An arginine juts from a helix of methylated-DNA--protein-cysteine methyltransferase, a DNA repair protein, taken here from Bacillales. Around it lie alanines, asparagines, lysines, a threonine, a glutamine and a phenylalanine, and together they form the site considered for a 66-residue helical minibinder. All structures and outcomes described here are computational predictions, assessed where the two chains meet, and none is measured.

The target sequence, which may be one domain of the protein, is: MKKTYETKIGLVLIEANDEAIQAVTITDEPVDGPENEWMKKGYQQLSEYLEGKRQQFDLPLQPQGTAFQQKVWQALKEIPFGETRTYKEVATAIGNVNASRAVGNANNKNPILIIVPCHRVIGANGKLVGYGAGLPLKEQLLTLEGAK

The binder starts as: HYTYEDLDNMSKEELIEFLEEMKEKAKNDDSEEVRSFRRAFRKHKENGGSREDYGDLAMEILVLAQ

Co-folded model of the target and the binder:
């Protein structure tokens, strides 16, 4: 199931199965598809976050990916609202300090934008480096959170 | 030993050969990480994966081998 929703950051595509959200992406192409409970809750919580009224998400998530990608995305969910981590810090958290570049690749392949907070990972010098949905959005989200 | 730079310089075909080598080296490894690698590699081969798809997977398995 997938449907697009209008938000403050533009048109957002939410995809879900019967049990969980599988993807949240930015798009310019409307999709009018079937909607379920998880997509409705996801849109509501995403709207609240973008309005500054929510800092944490309470949604079932099933991102598709390799075991390594799943480890990275799970580690991202542990980064609190308003905080950032370097790619090396995330690599350390998953048990492999040498994995920073592979972590960066997995971070950029995050299928559940914002809710899995890949925008909270930054370069070692504090620079915004790489973001699947574009650096302007990453900066906007970090500013919203008070992290940059 | 392969580095990230070595992988960056490989063609798609060279990456596939590297991944076949890593698959053979790990044939008796039953960890979830290696099982997931095998599934992803098979899926890319069946669906016509891009150079980027194989490159990402190569970096993941290189990390696991270290």
């Amino acid at each position: 199931m997938k449907k697009t929703y209008e938000t403050k950051i533009g048109l957002v595509l939410i995809e879900a199965n019967d049990e969980a959200i599988q993807a949240v992406t930015i798009t310019d192409e409307p999709v009018d598809g079937p909607e379920n409970e998880w997509m409705k809750k996801g849109y509501q919580q995403l709207s609240e976050y973008l309005e500054g009224k929510r800092q944490q998400f309470d949604l079932p998530l099933q991102p598709q990916g390799t075991a390594f990608q799943q480890k990275v995305w799970q580690a991202l969910k542990e980064i609190p609202f308003g905080e950032t981590r370097t790619y090396k810090e995330v690599a350390t958290a998953i048990g492999n300090v040498n994995a920073s570049r592979a972590v960066g690749n997995a971070n950029n392949k995050n299928p559940i934008l914002i809710i899995v907070p890949c925008h909270r990972v930054i370069g070692a010098n504090g620079k915004l480096v790489g973001y699947g949905a574009g650096l302007p959005l990453k900066e906007q989200l970090l500013t919203l959170e008070g992290a940059k | 030993h392969y580095t990230y730079e070595d992988l960056d310089n490989m063609s798609k075909e060279e990456l596939i050969e590297f991944l076949e080598e890593m698959k053979e080296k790990a044939k008796n490894d039953d960890s979830e990480e290696v099982r997931s690698f095998r599934r992803a590699f098979r899926k890319h081969k069946e669906n016509g994966g891009s150079r980027e798809d194989y490159g990402d997977l190569a970096m993941e398995i290189l990390v696991l081998a270290q």

Each variant is compared with the parent, the best design up to that point, and replacements are always in the binder. The starting design has no reliably predicted placement on the target, so no contacts can be assigned to its residues.

The first variant changes L to Y at position 57, in the binder's fourth helix. It ranks worse. With the larger, more polar side chain the binder's placement remains uncertain, and contacts offer no explanation.

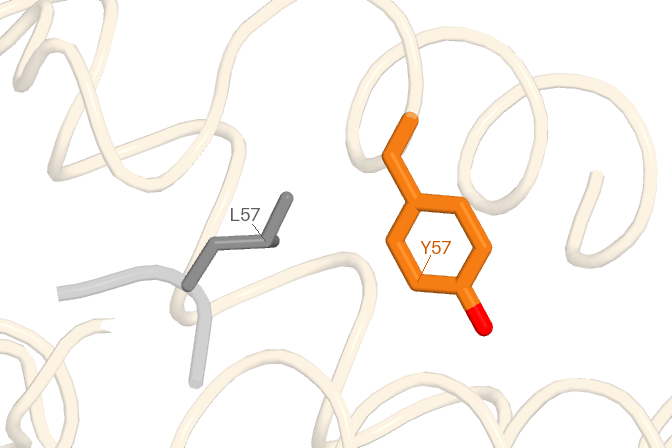
L to Y at position 57, with the old binder laid onto the new pose and no target residue near enough to draw; close-ups show old side chains in gray, new ones in orange and target residues in blue. The close-ups each come from a single predicted structure, whose polar contacts are dashed; only those that persist from model to model count as bonds in the text.

Changing G to N at position 48, in a loop, also gives a worse ranking. Glycine permits turns that other residues adopt less easily, but without a dependable pose any such cost is conjecture.

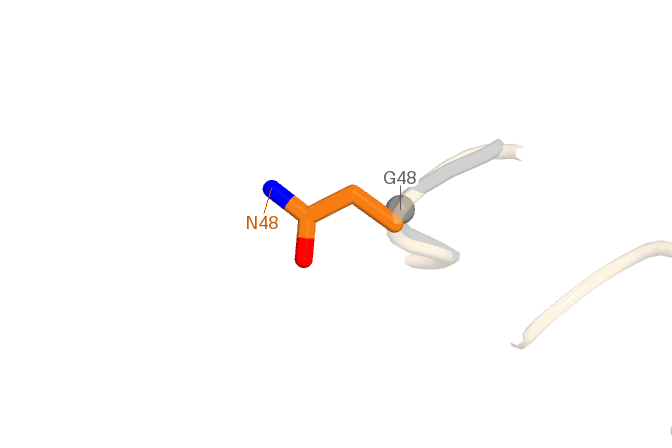
G to N at position 48, with the old binder laid onto the new pose and no target residue in range.

Three replacements in the fourth helix come together: D to L at position 56, L to A at position 57 and V to T at position 63. The variant ranks worse. It too lacks a settled pose, and the effects cannot be separated.

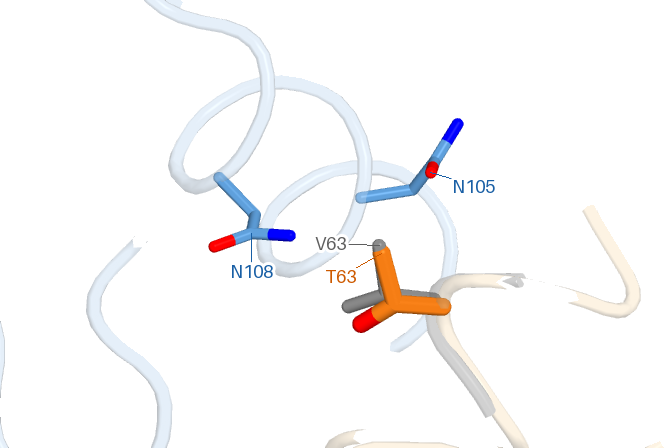
V to T at position 63 near target N105 and N108, with the old binder laid onto the new pose.

In the same helix, D to E at position 56 is paired with V to R at position 63. The pair ranks below the parent. Lengthening the acid and adding a positive charge leave the binder's placement unresolved.

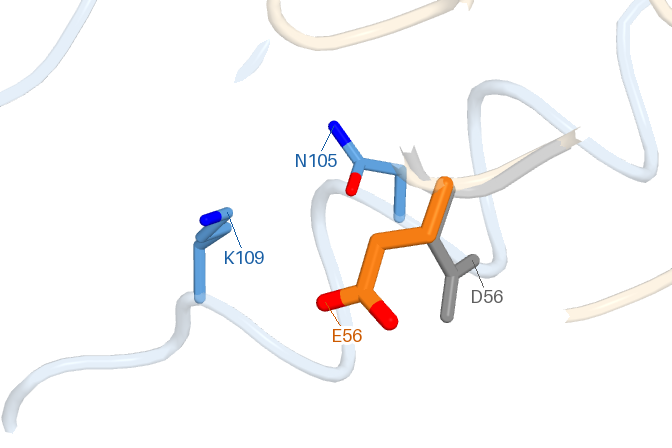
D to E at position 56 near target N105 and K109, with the old binder laid onto the new pose.

The next variant alters the lengths of two acids, with D to E at position 8 in the first helix and E to D at position 60 in the fourth. Its ranking is worse. The charge is unchanged, and no trustworthy contacts emerge to account for the drop.

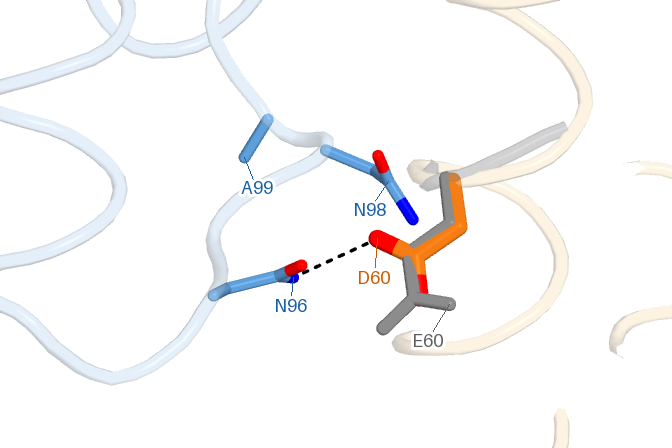
E to D at position 60 near target N96, N98 and A99, with the old binder laid onto the new pose.

Y to H at position 4, S to A at position 36 and E to S at position 52 alter the first, third and fourth helices respectively. Together they rank worse, again with no credible pose to interpret.

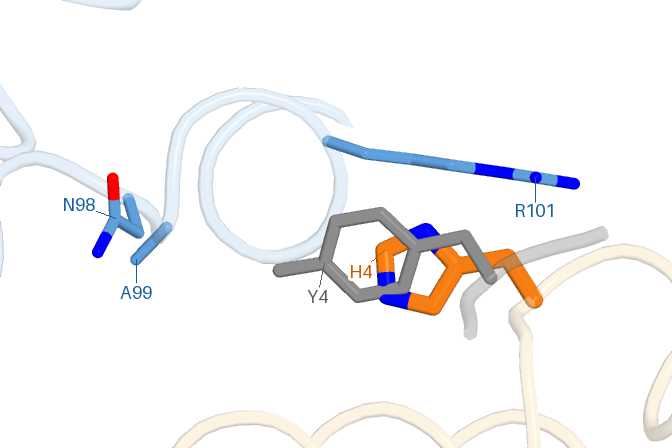
Y to H at position 4, shown with target N98, A99 and R101.

A single replacement, Y to M at position 4, removes an aromatic ring from the first helix. This variant ranks far better and becomes the parent. The binder now has a defined pose, in which M4 packs against target R101. Arginine has a hydrocarbon stem beneath its charged tip, and a slender, flexible methionine may lie along it more easily than a rigid ring.

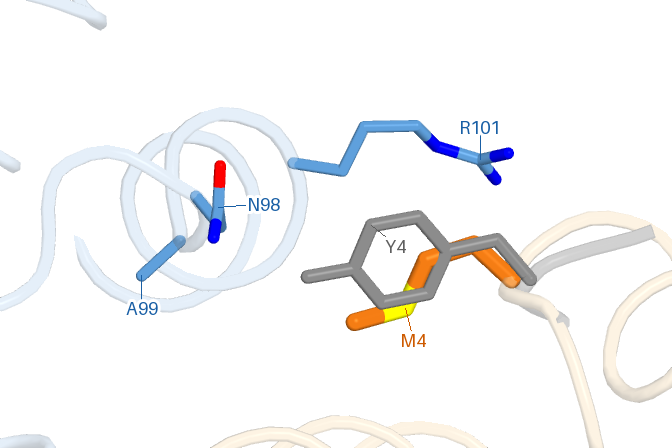
Y to M at position 4, shown with target N98, A99 and R101.

In this parent, binder D56 hydrogen-bonds to target N105 and forms a salt bridge with target K109. Changing D to Y at position 56 leaves the ranking about the same, and the parent stays. The tyrosine packs against both target residues, while binder E52 also loses its salt bridge to K109. The added packing may roughly offset the lost polar interactions.

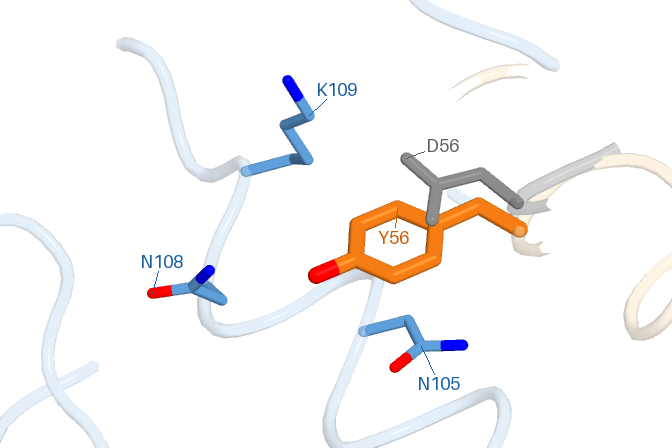
D to Y at position 56, shown with target N105, N108 and K109.

In the third helix, binder S36 rests against target A67 and hydrogen-bonds to its backbone, while binder A40 only grazes target T66. A variant with S to L at position 36 and A to H at position 40 ranks worse. L36 packs against target T66 and A67 but has no hydroxyl to offer, and H40 contacts target G65 and T66, hydrogen-bonding to the backbone of G65. Elsewhere, binder E33, D56 and M59 gain packing, but salt bridges disappear between binder E33 and target K71, and from binder E52 and D56 to target K109. The bulkier pair probably shifts the binder enough to disturb these charge pairs.

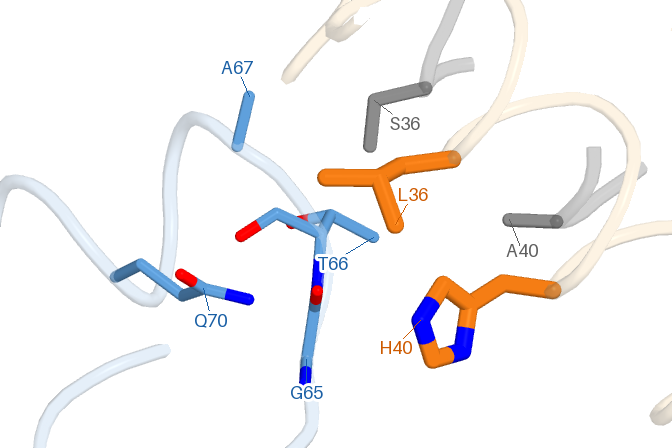
S to L at position 36 and A to H at position 40, shown with target G65, T66, A67 and Q70.

M to F at position 4 replaces the methionine lying against target R101. It comes with E to M at position 21 in the second helix and R to E at position 42 in the third, where neither old residue touches the target consistently. The combination ranks worse. F4 still packs on R101, and the other two make no lasting contact. A poorer fit of the ring is plausible, given the result with tyrosine, but this variant does not isolate it.

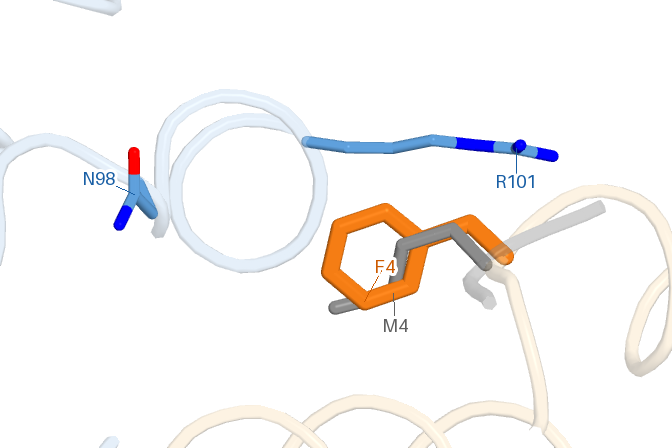
M to F at position 4, shown with target N98 and R101.

Back in the fourth helix, binder E52 forms a salt bridge with target K109, and binder M59 merely brushes target R101, A102 and N105. With E to Q at position 52 and M to L at position 59, the design ranks better, and both are carried forward. Q52 has no stable contact, but binder D53 takes over the bridge to K109, and L59 packs against R101 and A102. A compact, branched leucine may suit the surface formed by an alanine and an arginine stem, although the rearranged charges could matter as well.

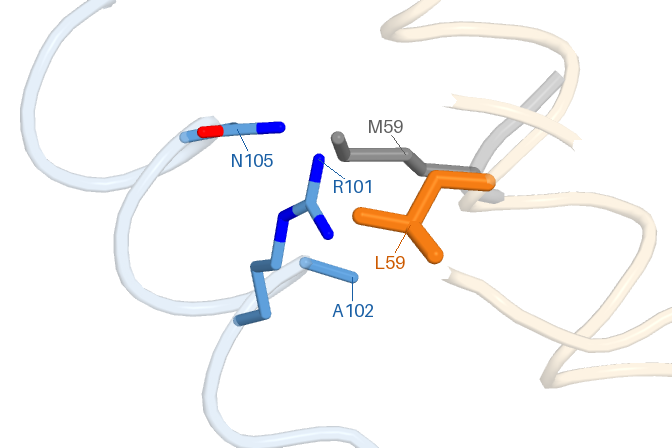
M to L at position 59, shown with target R101, A102 and N105.

On this parent, E to D at position 33 is combined with D to Y at position 56. Binder E33 pairs with target K71, while binder D56 packs against and hydrogen-bonds to target N105 and pairs with K109. The result ranks better and becomes the parent. D33 keeps the bridge to K71, and Y56 packs on N105 and K109 while hydrogen-bonding to target N108. That bond was not seen when the same tyrosine made little difference earlier. The ring may be better seated now that positions 52 and 59 have changed, or the shorter acid at position 33 may contribute.

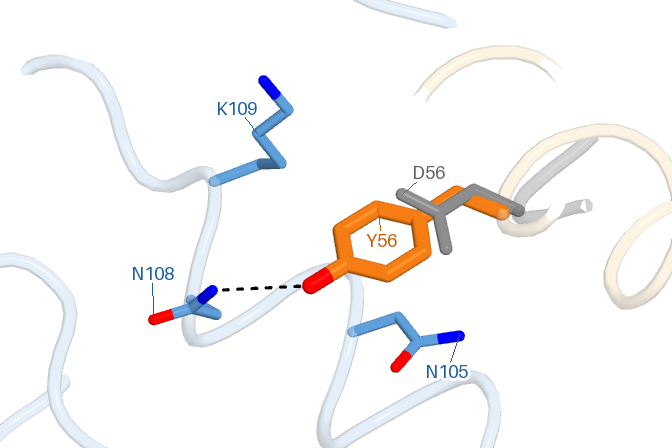
D to Y at position 56, shown with target N105, N108 and K109.

R to E at position 42, now made alone, reverses a charge that has no regular partner on the target. The ranking is essentially unchanged, and the parent is retained. E42 likewise stays clear of the target. The bridge from binder D53 to target K109 is lost, which suggests that it is not critical.

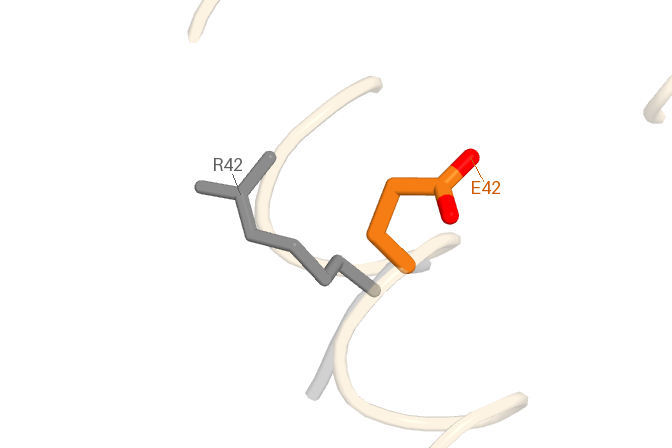
R to E at position 42, with no target residue close enough to draw.

The next variant combines D to E at position 8, Y to I at position 56 and L to Y at position 59. In the parent, binder D8 forms a salt bridge with target R101, Y56 engages target N105, N108 and K109, and L59 packs on target R101 and A102. This design ranks far worse. E8 keeps its bridge, but I56 retains only the packing and loses the hydrogen bond to N108. Y59 packs against and hydrogen-bonds to R101 but leaves A102. Binder V63 gains packing on target N96, and binder D53 loses its bridge to K109. The likely causes are a side chain too short and nonpolar at position 56 and one too large at position 59, though their shares are unknown.

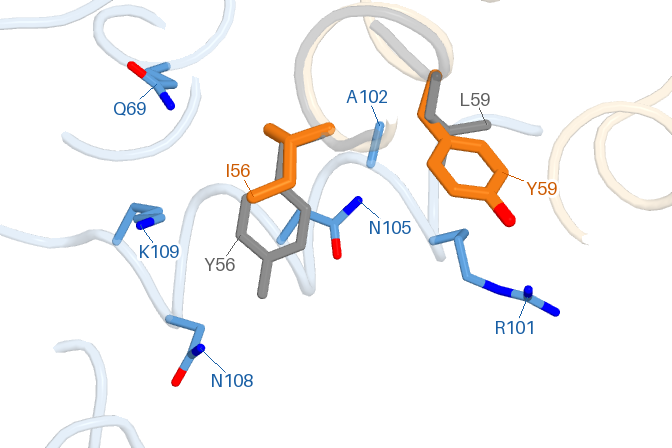
Y to I at position 56 and L to Y at position 59, shown with target residues including R101, A102, N105, N108 and K109.

Y to A at position 56 is then paired with E to F at position 60. The first removes the ring spanning target N105, N108 and K109, and the second removes an acid that hydrogen-bonds to target T66 and packs against T66 and F68. The ranking is far worse. The binder no longer has a reliable pose, presumably because contacts on both sides of the site are disturbed at once.

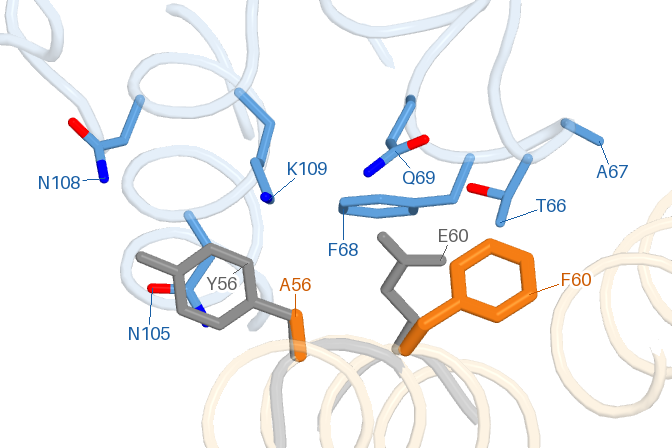
E to F at position 60 and Y to A at position 56, with the variant laid onto the earlier design's pose near target T66, F68, N105, N108 and K109.

E to M at position 21 alters a residue with no persistent target contact. The variant ranks about level with the parent and is not kept. M21 makes no steady contact either, and the bridge from binder D53 to target K109 again lapses without evident cost. Since this replacement and the one at position 42 each change little alone, phenylalanine at position 4 becomes the likelier cause of their earlier joint decline, although the parent was different.

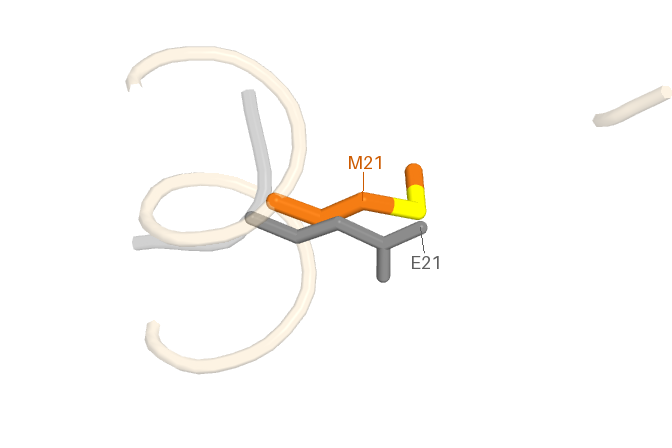
E to M at position 21, with no target residue within drawing range.

Another variant makes H to S at position 1, at the chain's start, with F to L at position 41 and R to E at position 42 in the third helix. None of the old residues holds a contact with the target. The design ranks better, and all three replacements are kept. The new residues are no more engaged, so contacts do not explain the gain. As E42 alone made little difference, S1, L41 or the combination may act indirectly on the binder's shape.

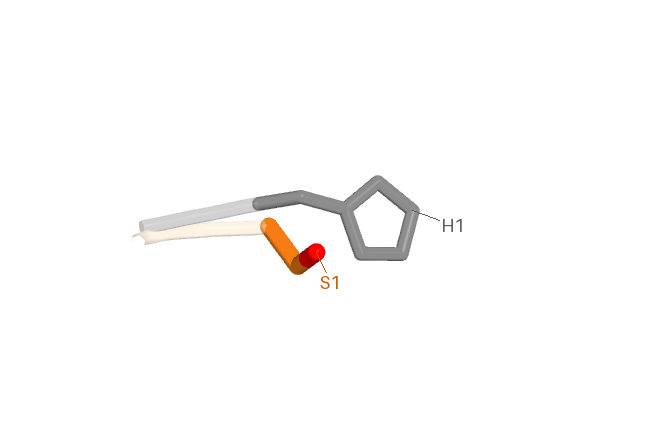
H to S at position 1, with no target residue near enough to be shown.

This design is the best overall, ranking far better than the start and having a confidently predicted interface. It carries the replacements that give S1, M4, D33, L41, E42, Q52, Y56 and L59.

Its sequence is: SYTMEDLDNMSKEELIEFLEEMKEKAKNDDSEDVRSFRRALEKHKENGGSRQDYGYLALEILVLAQ

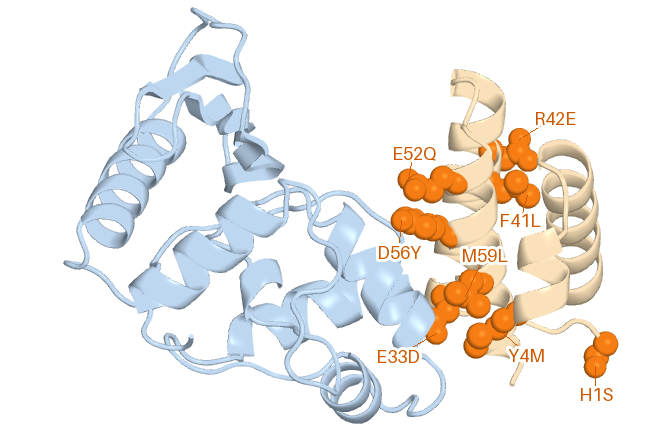
The final complex, with the target in pale blue, the binder in pale orange and side chains that differ from the start as orange spheres.

The predictions favor a binder that surrounds target R101 with a flexible hydrophobic side chain at position 4, an acid at position 8 and a compact hydrophobic residue at position 59 that also reaches target A102. Methionine at position 4 is the best-supported choice, since it improves the ranking by itself. At position 56 they favor tyrosine, at least alongside D33, Q52 and L59, where it packs on target N105 and K109 and hydrogen-bonds to N108.

Along target T66 to K71, the favored design has an acid at position 33 for K71, a small hydroxyl side chain at position 36 for the backbone of A67, and glutamate at position 60 against T66 and F68. Binder V63 packs on target A99 and hydrogen-bonds to N96 through its backbone, while the bridge from binder D53 to target K109 appears dispensable. The predictions disfavor aromatic rings at positions 4, 59 and 60, added bulk at positions 36 and 40, and shorter nonpolar side chains at position 56, although most of these warnings rest on variants with several replacements.